# Antibody Fv substitutions against glutathione peroxidase

The target is glutathione peroxidase from Pseudomonadota: MNDITQLPPFPDRLSVDPRSPYYNAAVLEHDVGIKLDNKERINVEEYCISEGWIKVAAGKARDRKGNPMTIKVKGKVEPFYR

The starting Fv, numbered sequentially along each chain: VH: EVQLQQSGAELVRAGSSVKMSCKASGYTFTDYDMNWVKQRPGQGLEWIGYIDPEDDDIKYNEKFKGKTTLTVDKSSSTAYMQLRSLTSEDSAVYFCARDLGEDYTQMFDYWGQGTTLTVSS VL: DIQMTQTTSSLSASLGDRVTISCRASQDIDKLVNWYQQKPDGTVKLLIYYNDISLSGVPSRFSGSGSGTDYSLTISNLEQEDIATYFCQQSFIDSTTFGGGTKLEIK

Folding the sequences together gives this model.
């Protein structure tokens, strides 16, 4: 952490999945937090500010194909650096 | 506005079959699972099953396998539920309900108004 | 299957009261509990999903909480429109199940 004054701007949409077109290594190398409707949420896998949602991993739950369940939660999205 | 409009009340004889409908509007029908829920007086809510309108992937509650057939018509954005071999135990209100997730969550954000089924002997 | 138990089948409260409706799962459901309101005319609406997330447009006086097997819905400052039956539901496994419901009346 050598240059805190050069934090990259948050994109409109960001995913932690390296295979996603919304993956952004420059942002994700920092400690990123997400607020939804002014409350911080954990386990966020993706957000979109303009569409107003986050996707969270739902713990140990699995979808009908055995993949980890994700839940799209609507609201006002505000990413931040810790 | 998302709406789920269900077909009208049914009075049918025991031993027969019935097919009820749930017409969706206000969203892309094929993006969300459609669920069906039974409510008998005093028995609360029972999940019947879901159908994915995109590829007709279906799962039934084991209690309703053999009783129930779920189908969709993509061109009319309508889901159908057929119940066969009707008995008085099938007398209930039946709801269609949309999964809130574009993938899958079993969290039902919009419900139809319900279809009352009365099975007579 | 996972059983969802609402031991209180009905309750009466006064306008302005705070009430708590309890729901117990037969196993740990990792906060995958949802709460529904059914009005006397039969209409059903989702209020709270994933334990504590309010659906858009739900009044802030509704809140959910809990963990493990024990969950609750709290309604503060009761209003006349809150006359309804409230159901919990687990969505932890494919075969989703509902609690038996708690009917709320305003005396």
């Amino acid at each position: 952490m050598n240059d805190i004054t050069q934090l990259p701007p948050f994109p409109d949409r960001l995913s932690v999945d390296p295979r996603s077109p919304y993956y952004n290594a420059a942002v994700l190398e920092h400690d990123v937090g997400i607020k939804l409707d002014n409350k911080e949420r954990i386990n966020v896998e993706e957000y979109c500010i303009s569409e107003g949602w986050i996707k969270v991993a739902a713990g140990k739950a699995r979808d009908r194909k055995g993949n980890p369940m994700t839940i799209k939660v609507k609201g006002k999205v505000e990413p931040f650096y810790r | 506005e998302v709406q789920l409009q269900q077909s009208g009340a049914e009075l049918v004889r025991a031993g027969s079959s019935v097919k009820m409908s749930c017409k969706a509007s206000g969203y892309t029908f094929t993006d969300y699972d459609m669920n069906w829920v039974k409510q008998r007086p005093g028995q609360g809510l029972e999940w019947i099953g879901y159908i994915d309108p995109e590829d007709d992937d279906i799962k039934y509650n084991e209690k309703f396998k053999g009783k129930t057939t779920l189908t969709v018509d993509k061109s009319s954005s309508t889901a159908y539920m057929q119940l066969r071999s009707l008995t008085s135990e099938d007398s209930a209100v039946y709801f269609c309900a949309r999964d809130l997730g574009e993938d899958y969550t079993q969290m039902f954000d919009y419900w139809g108004q319900g279809t009352t089924l009365t099975v007579s002997s | 299957d996972i059983q969802m138990t609402q031991t209180t089948s009905s309750l009466s409260a006064s306008l302005g009261d705070r009430v708590t409706i309890s729901c117990r799962a037969s196993q740990d459901i990792d906060k995958l509990v949802n709460w529904y309101q059914q009005k006397p005319d039969g209409t059903v609406k989702l209020l709270i999903y994933y334990n504590d997330i309010s659906l858009s447009g739900v009044p802030s006086r509704f809140s959910g909480s809990g963990s493990g097997t024990d969950y609750s819905l709290t309604i503060s400052n009761l209003e006349q429109e809150d006359i309804a039956t409230y159901f919990c539901q687990q969505s932890f496994i494919d075969s989703t199940t509902f609690g038996g419901g708690t009917k709320l009346e305003i005396k």

All structures and binding outcomes here are computed rather than measured.

## Heavy-chain Asp33Gly/Asp57Pro

Both original aspartates form salt bridges with target Arg64. Against the starting design, our first reference, this variant loses on predicted affinity. It cannot be placed reliably, but removing two negative charges around one arginine is a plausible cause.

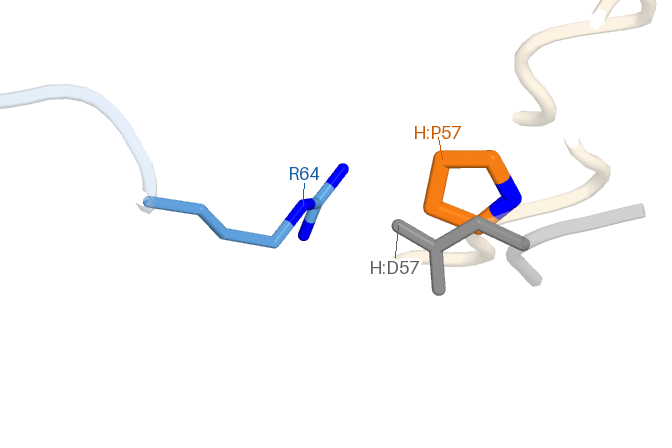
Heavy-chain Asp57Pro near target Arg64, with the old side chain gray, the new one orange and the target blue. In every panel, a dashed line is a polar contact in that particular model; a bond that most other predictions lack is treated as absent in the text.

## Heavy-chain Asp33Glu and light-chain Leu32Trp/Phe92Met

Heavy-chain Asp33 pairs with target Arg64, light-chain Leu32 touches target Ala58 and Ala61, and light-chain Phe92 also meets Ala61. The variant is predicted to be a far worse binder than the reference. No dependable complex emerges. Glutamate keeps the charge, so its extra length or the tryptophan's bulk may be responsible.

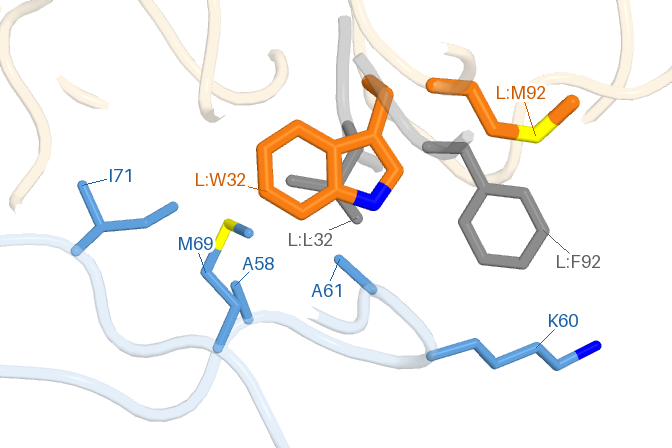
Light-chain Leu32Trp/Phe92Met near target Ala58, Lys60 and Ala61.

## Heavy-chain Tyr32His/Tyr104His and light-chain Thr96Trp

Of the replaced residues, only heavy-chain Tyr104 consistently touches the target, at Asp63. Scoring places the variant about level with the reference, which stays. Heavy-chain His104 rests against target Arg64, while the other two positions still make no lasting contact, which may explain their tolerance.

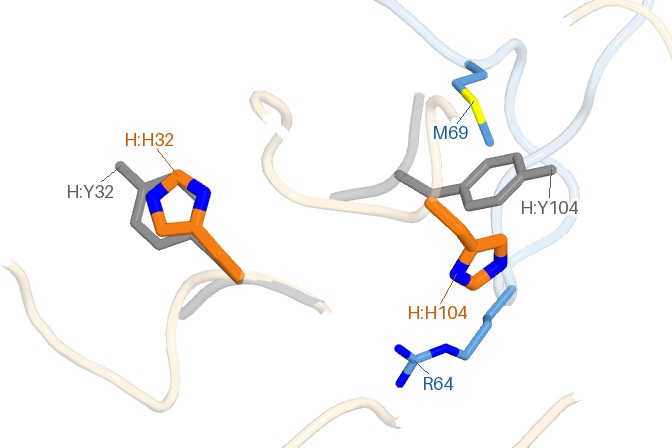
Heavy-chain Tyr32His/Tyr104His with target Arg64 and Met69, the old binder superimposed on the new pose.

## Heavy-chain Asp33Asn/Glu102His/Tyr104Leu

The two acids pair with target Arg64 and Lys72 respectively, and the tyrosine lies against target Asp63. The model says this variant greatly weakens the interface. Its placement is uncertain, though losing the partners of two positive side chains probably hurts.

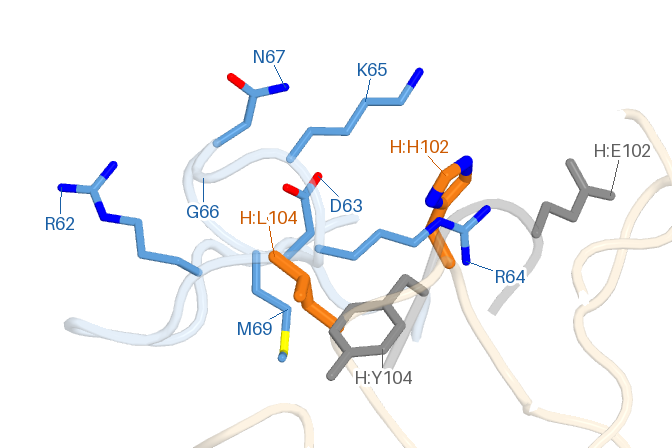
Heavy-chain Glu102His/Tyr104Leu, overlaid on the earlier pose, near target Asp63, Arg64 and Met69.

## Heavy-chain Gly101Asn and light-chain Ile53Val

The glycine has no stable contact, while the isoleucine touches target Arg41 and Val73. The variant wins on predicted affinity and becomes the reference.

Heavy-chain Asn101 now sits against target Lys72 and hydrogen-bonds to its backbone. The smaller light-chain Val53 keeps only target Val73. The added hydrogen bond to a target strand is the likelier source of the gain, although neither substitution is tested alone.

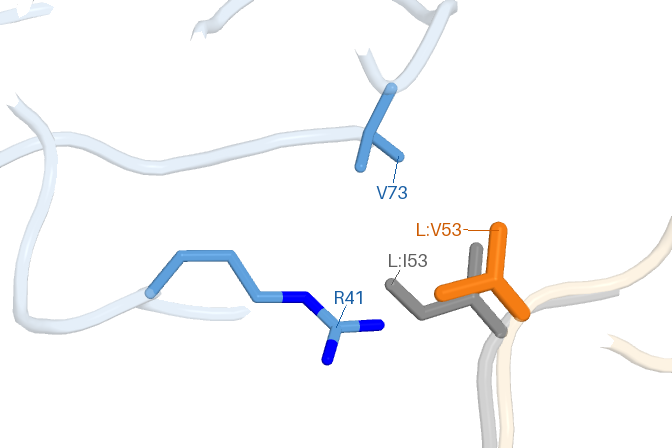
Light-chain Ile53Val beside target Arg41 and Val73.

## Heavy-chain Asp52Tyr/Tyr104Leu

The aspartate forms a salt bridge with target Arg64, and the outgoing tyrosine contacts target Asp63 and Met69. This variant is modelled as a worse binder than the reference.

Both new side chains lean on target Arg64, but that salt bridge is gone and heavy-chain Asp103 approaches target Asp63. Repulsion between those acids may compound the loss.

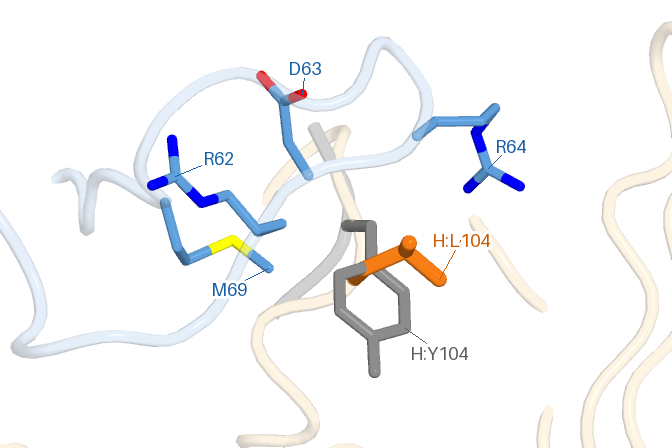
Heavy-chain Tyr104Leu near target Asp63, Arg64 and Met69.

## Light-chain Tyr50Leu/Ser91Asp

The tyrosine rests on target Ile71, and the serine grazes target Met69. Scoring puts the variant far below the reference, without a trustworthy pose. Removing an aromatic ring and adding a charge could both be costly beside this hydrophobic surface.

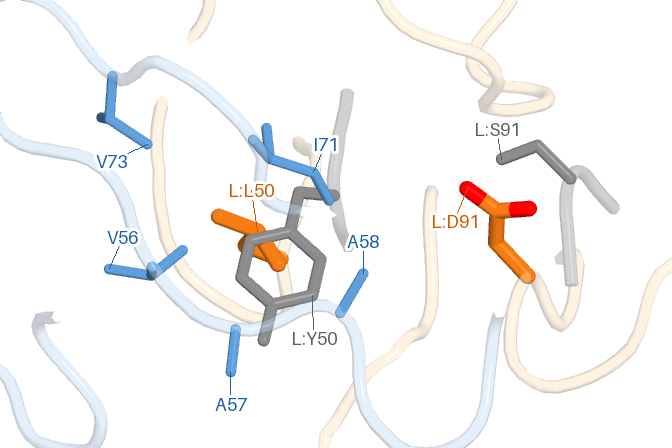
Light-chain Tyr50Leu/Ser91Asp near target Val56, Ile71 and Val73.

## Heavy-chain Met107Glu and light-chain Asp52Lys/Phe92Leu

The methionine contacts target Ile71, the aspartate bridges target Lys39 and Arg41, and the phenylalanine covers target Lys60 and Ala61. According to the model, the interface becomes much weaker. The new contacts are unresolved, but an acid facing isoleucine and a lysine facing two positive charges both look unfavorable.

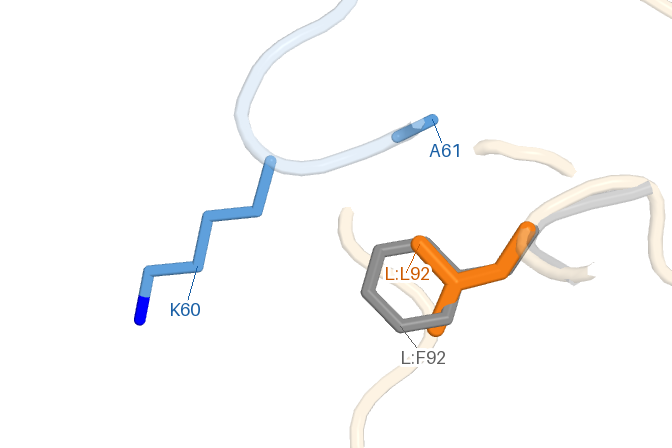
Light-chain Phe92Leu, overlaid on the earlier pose, beside target Lys60 and Ala61.

## Heavy-chain Asp52Lys and light-chain Tyr49Thr

This aspartate pairs with target Arg64, while the framework tyrosine spans target Ile71 and Val73. Against the reference, the variant loses heavily on predicted affinity.

The pose shifts, heavy-chain Lys52 sits close to target Arg64, and light-chain Thr49 only brushes target Ile71. Charge repulsion and reduced hydrophobic coverage probably outweigh the contacts gained elsewhere.

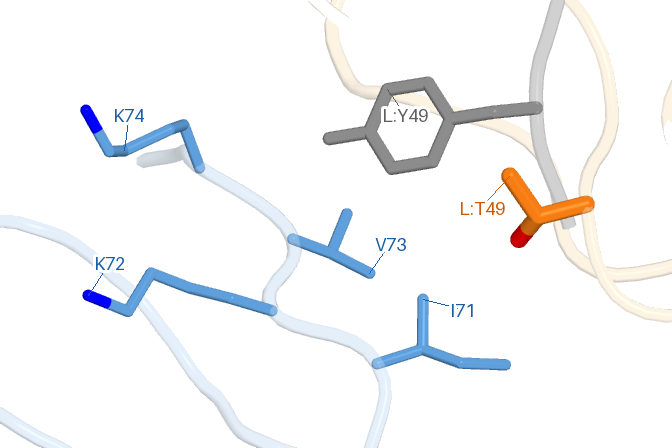
Light-chain Tyr49Thr near target Ile71 and Val73.

## Heavy-chain Asp33Pro/Asn101Leu and light-chain Asp52His

Heavy-chain Asp33 pairs with target Arg64, heavy-chain Asn101 bonds to the backbone of target Lys72, and light-chain Asp52 bridges target Lys39 and Arg41. The variant is expected to bind far worse than the reference. No reliable arrangement is found, plausibly because three polar anchors change at once.

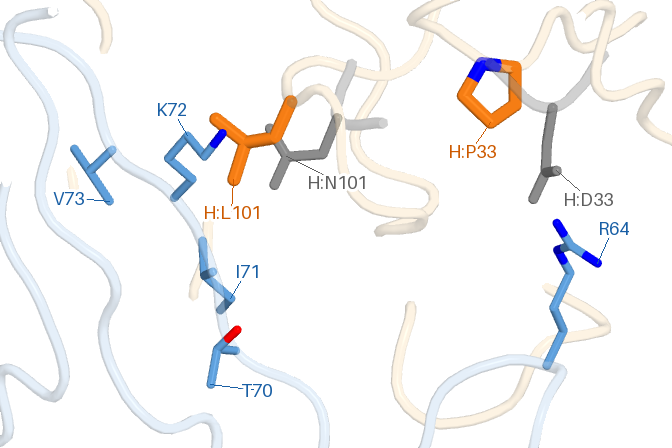
Heavy-chain Asp33Pro/Asn101Leu near target Arg64 and Lys72.

## Heavy-chain Asp52Trp/Tyr104Arg and light-chain Ser91Asn

The aspartate pairs with target Arg64, the tyrosine touches target Asp63 and Met69, and the serine just reaches that methionine. Scoring places the variant above the reference, so all three substitutions carry forward.

Heavy-chain Trp52 lies against target Arg64, heavy-chain Arg104 hydrogen-bonds to the backbone of target Arg62, and light-chain Asn91 makes only glancing contacts. Elsewhere, light-chain Tyr49 gains a bond to the backbone of target Lys74, while light-chain Asp30 loses its bond to target Lys60.

Tryptophan may replace the salt bridge with a cation–π interaction. However, tyrosine here belongs to a losing variant, so the larger ring or the accompanying substitutions probably matter.

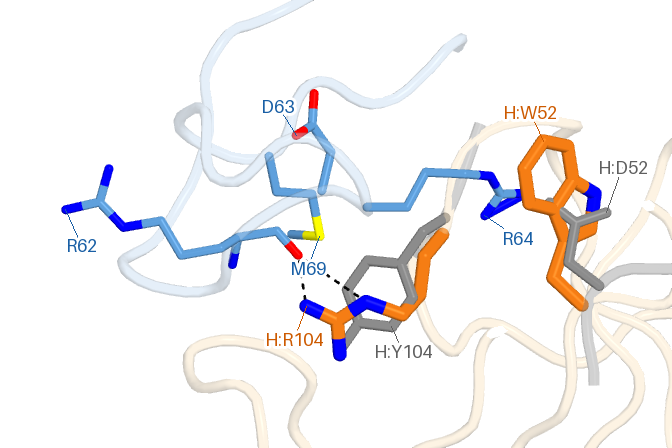
Heavy-chain Asp52Trp/Tyr104Arg near target Arg62, Asp63 and Arg64.

## Light-chain Tyr50Lys/Asn91Lys

The tyrosine covers target Val56 and Ile71, and the asparagine skims target Ala61 and Met69. The model says the two lysines sharply weaken the interface. Their placement is uncertain, but as with light-chain Tyr50Leu/Ser91Asp, losing the ring and bringing charge to a nonpolar patch are likely causes.

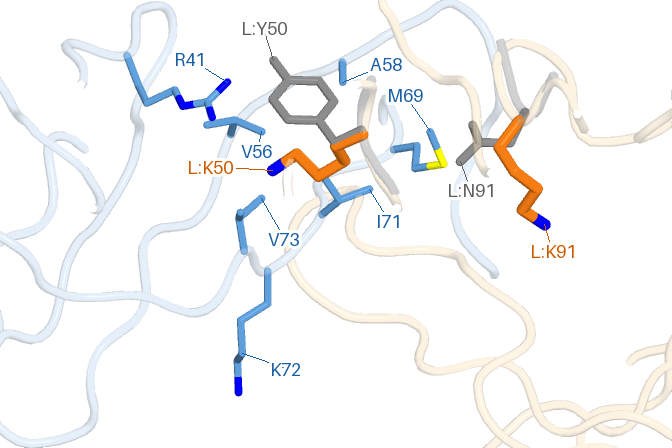
Light-chain Tyr50Lys/Asn91Lys, overlaid on the earlier pose, near target Val56, Met69 and Ile71.

## Heavy-chain Asp56Gly and light-chain Phe92His

The aspartate has no lasting contact. The phenylalanine touches target Gly59 and Lys60, and its backbone hydrogen-bonds to the target backbone at Lys60 and Ala61. The variant wins on predicted affinity and becomes the reference.

Light-chain His92 keeps those bonds and the contact with target Gly59, and heavy-chain Gly56 stays uninvolved. The contacts do not explain the gain.

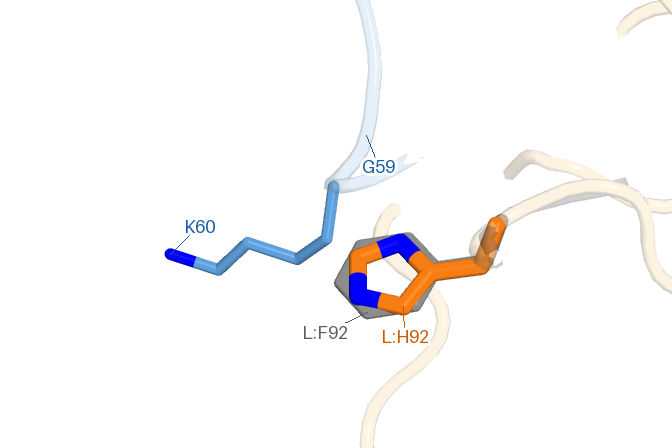
Light-chain Phe92His beside target Gly59 and Lys60.

## Heavy-chain Asp99Asn and light-chain His92Tyr

The aspartate makes no regular contact, while the histidine holds the target's Gly59–Ala61 loop. The variant is predicted to bind worse than the reference.

Light-chain Tyr92 still touches target Gly59 but lacks the backbone bonds, and heavy-chain Arg104 moves against the similarly charged target Arg64. Either substitution could drive this rearrangement.

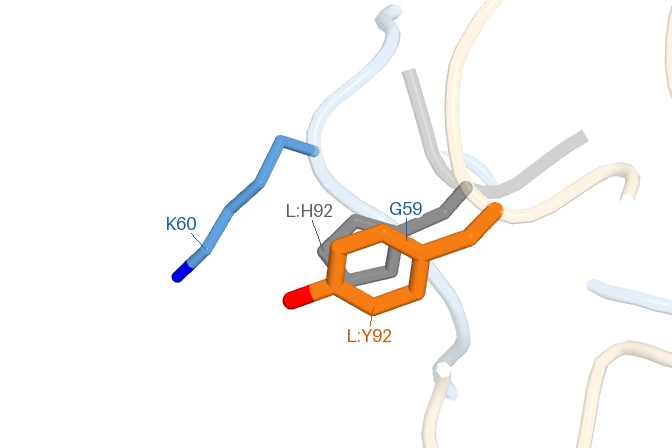
Light-chain His92Tyr beside target Gly59 and Lys60.

## Heavy-chain Arg104Gly/Asp109Gly

The arginine bonds to the backbone of target Arg62, and the aspartate has no consistent target partner. Scoring places the variant below the reference.

Heavy-chain Gly104 loses contact, and light-chain His92 releases the target loop. A regained salt bridge between heavy-chain Glu102 and target Lys72 apparently cannot compensate. Two glycines may also loosen CDR-H3.

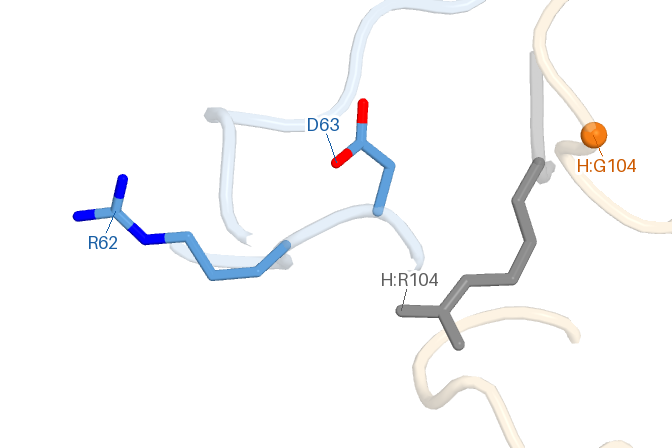
Heavy-chain Arg104Gly near target Arg62 and Asp63.

## Heavy-chain Arg104Gly and light-chain His92Tyr

Both outgoing residues bond to the target backbone, the arginine at Arg62 and the histidine at Lys60 and Ala61. The model says this pair weakens the interface.

Light-chain Tyr92 keeps its backbone bonds this time, while heavy-chain Gly104 only grazes target Arg64 and Met69. That suggests the missing arginine matters, although the tyrosine may contribute.

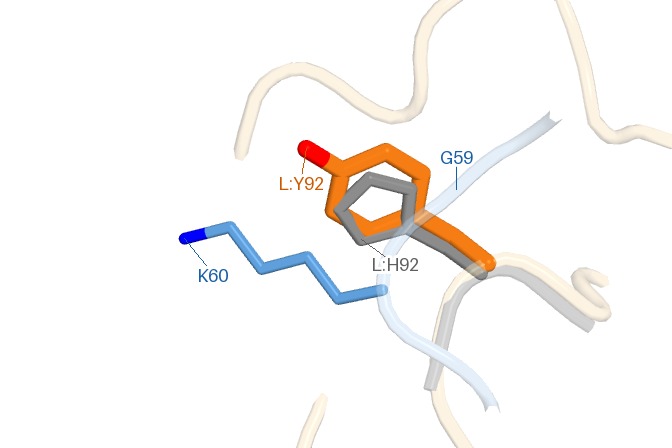
Light-chain His92Tyr near target Gly59 and Lys60.

## The best design and what the predictions favor

The best design carries heavy-chain Asp52Trp/Asp56Gly/Gly101Asn/Tyr104Arg and light-chain Ile53Val/Ser91Asn/Phe92His. It is predicted to bind far better than the start, with a confidently modelled interface.

Its sequence: VH: EVQLQQSGAELVRAGSSVKMSCKASGYTFTDYDMNWVKQRPGQGLEWIGYIWPEDGDIKYNEKFKGKTTLTVDKSSSTAYMQLRSLTSEDSAVYFCARDLNEDRTQMFDYWGQGTTLTVSS VL: DIQMTQTTSSLSASLGDRVTISCRASQDIDKLVNWYQQKPDGTVKLLIYYNDVSLSGVPSRFSGSGSGTDYSLTISNLEQEDIATYFCQQNHIDSTTFGGGTKLEIK

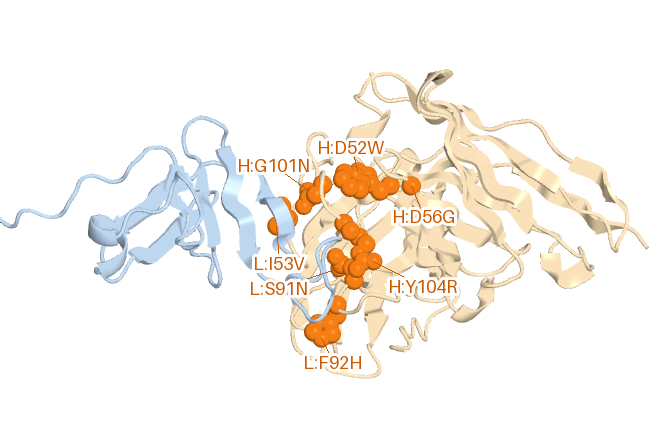
The final complex, with the target pale blue, the binder pale orange and the changed side chains as orange spheres.

The predictions favor acids facing the target's basic loops: heavy-chain Asp33 and Asp103 at target Arg64, and light-chain Asp52 at target Lys39 and Arg41. Heavy-chain position 52 can instead offer that Arg64 a tryptophan.

The target's hydrophobic patch of Val56, Met69, Ile71 and Val73 appears to want uncharged cover, supplied by light-chain Leu32, Tyr49, Tyr50 and Val53 and heavy-chain Thr105 and Met107. The favored design also hydrogen-bonds to the target backbone, notably through heavy-chain Asn101 and Arg104 and the main chain of light-chain His92.

Because substitutions come in groups, individual roles remain inferences. Still, the predictions argue against replacing heavy-chain Asp33 or light-chain Asp52, putting lysine opposite the basic loops, shrinking heavy-chain Arg104 to glycine, or trading the light-chain tyrosines on the hydrophobic patch for smaller or charged residues.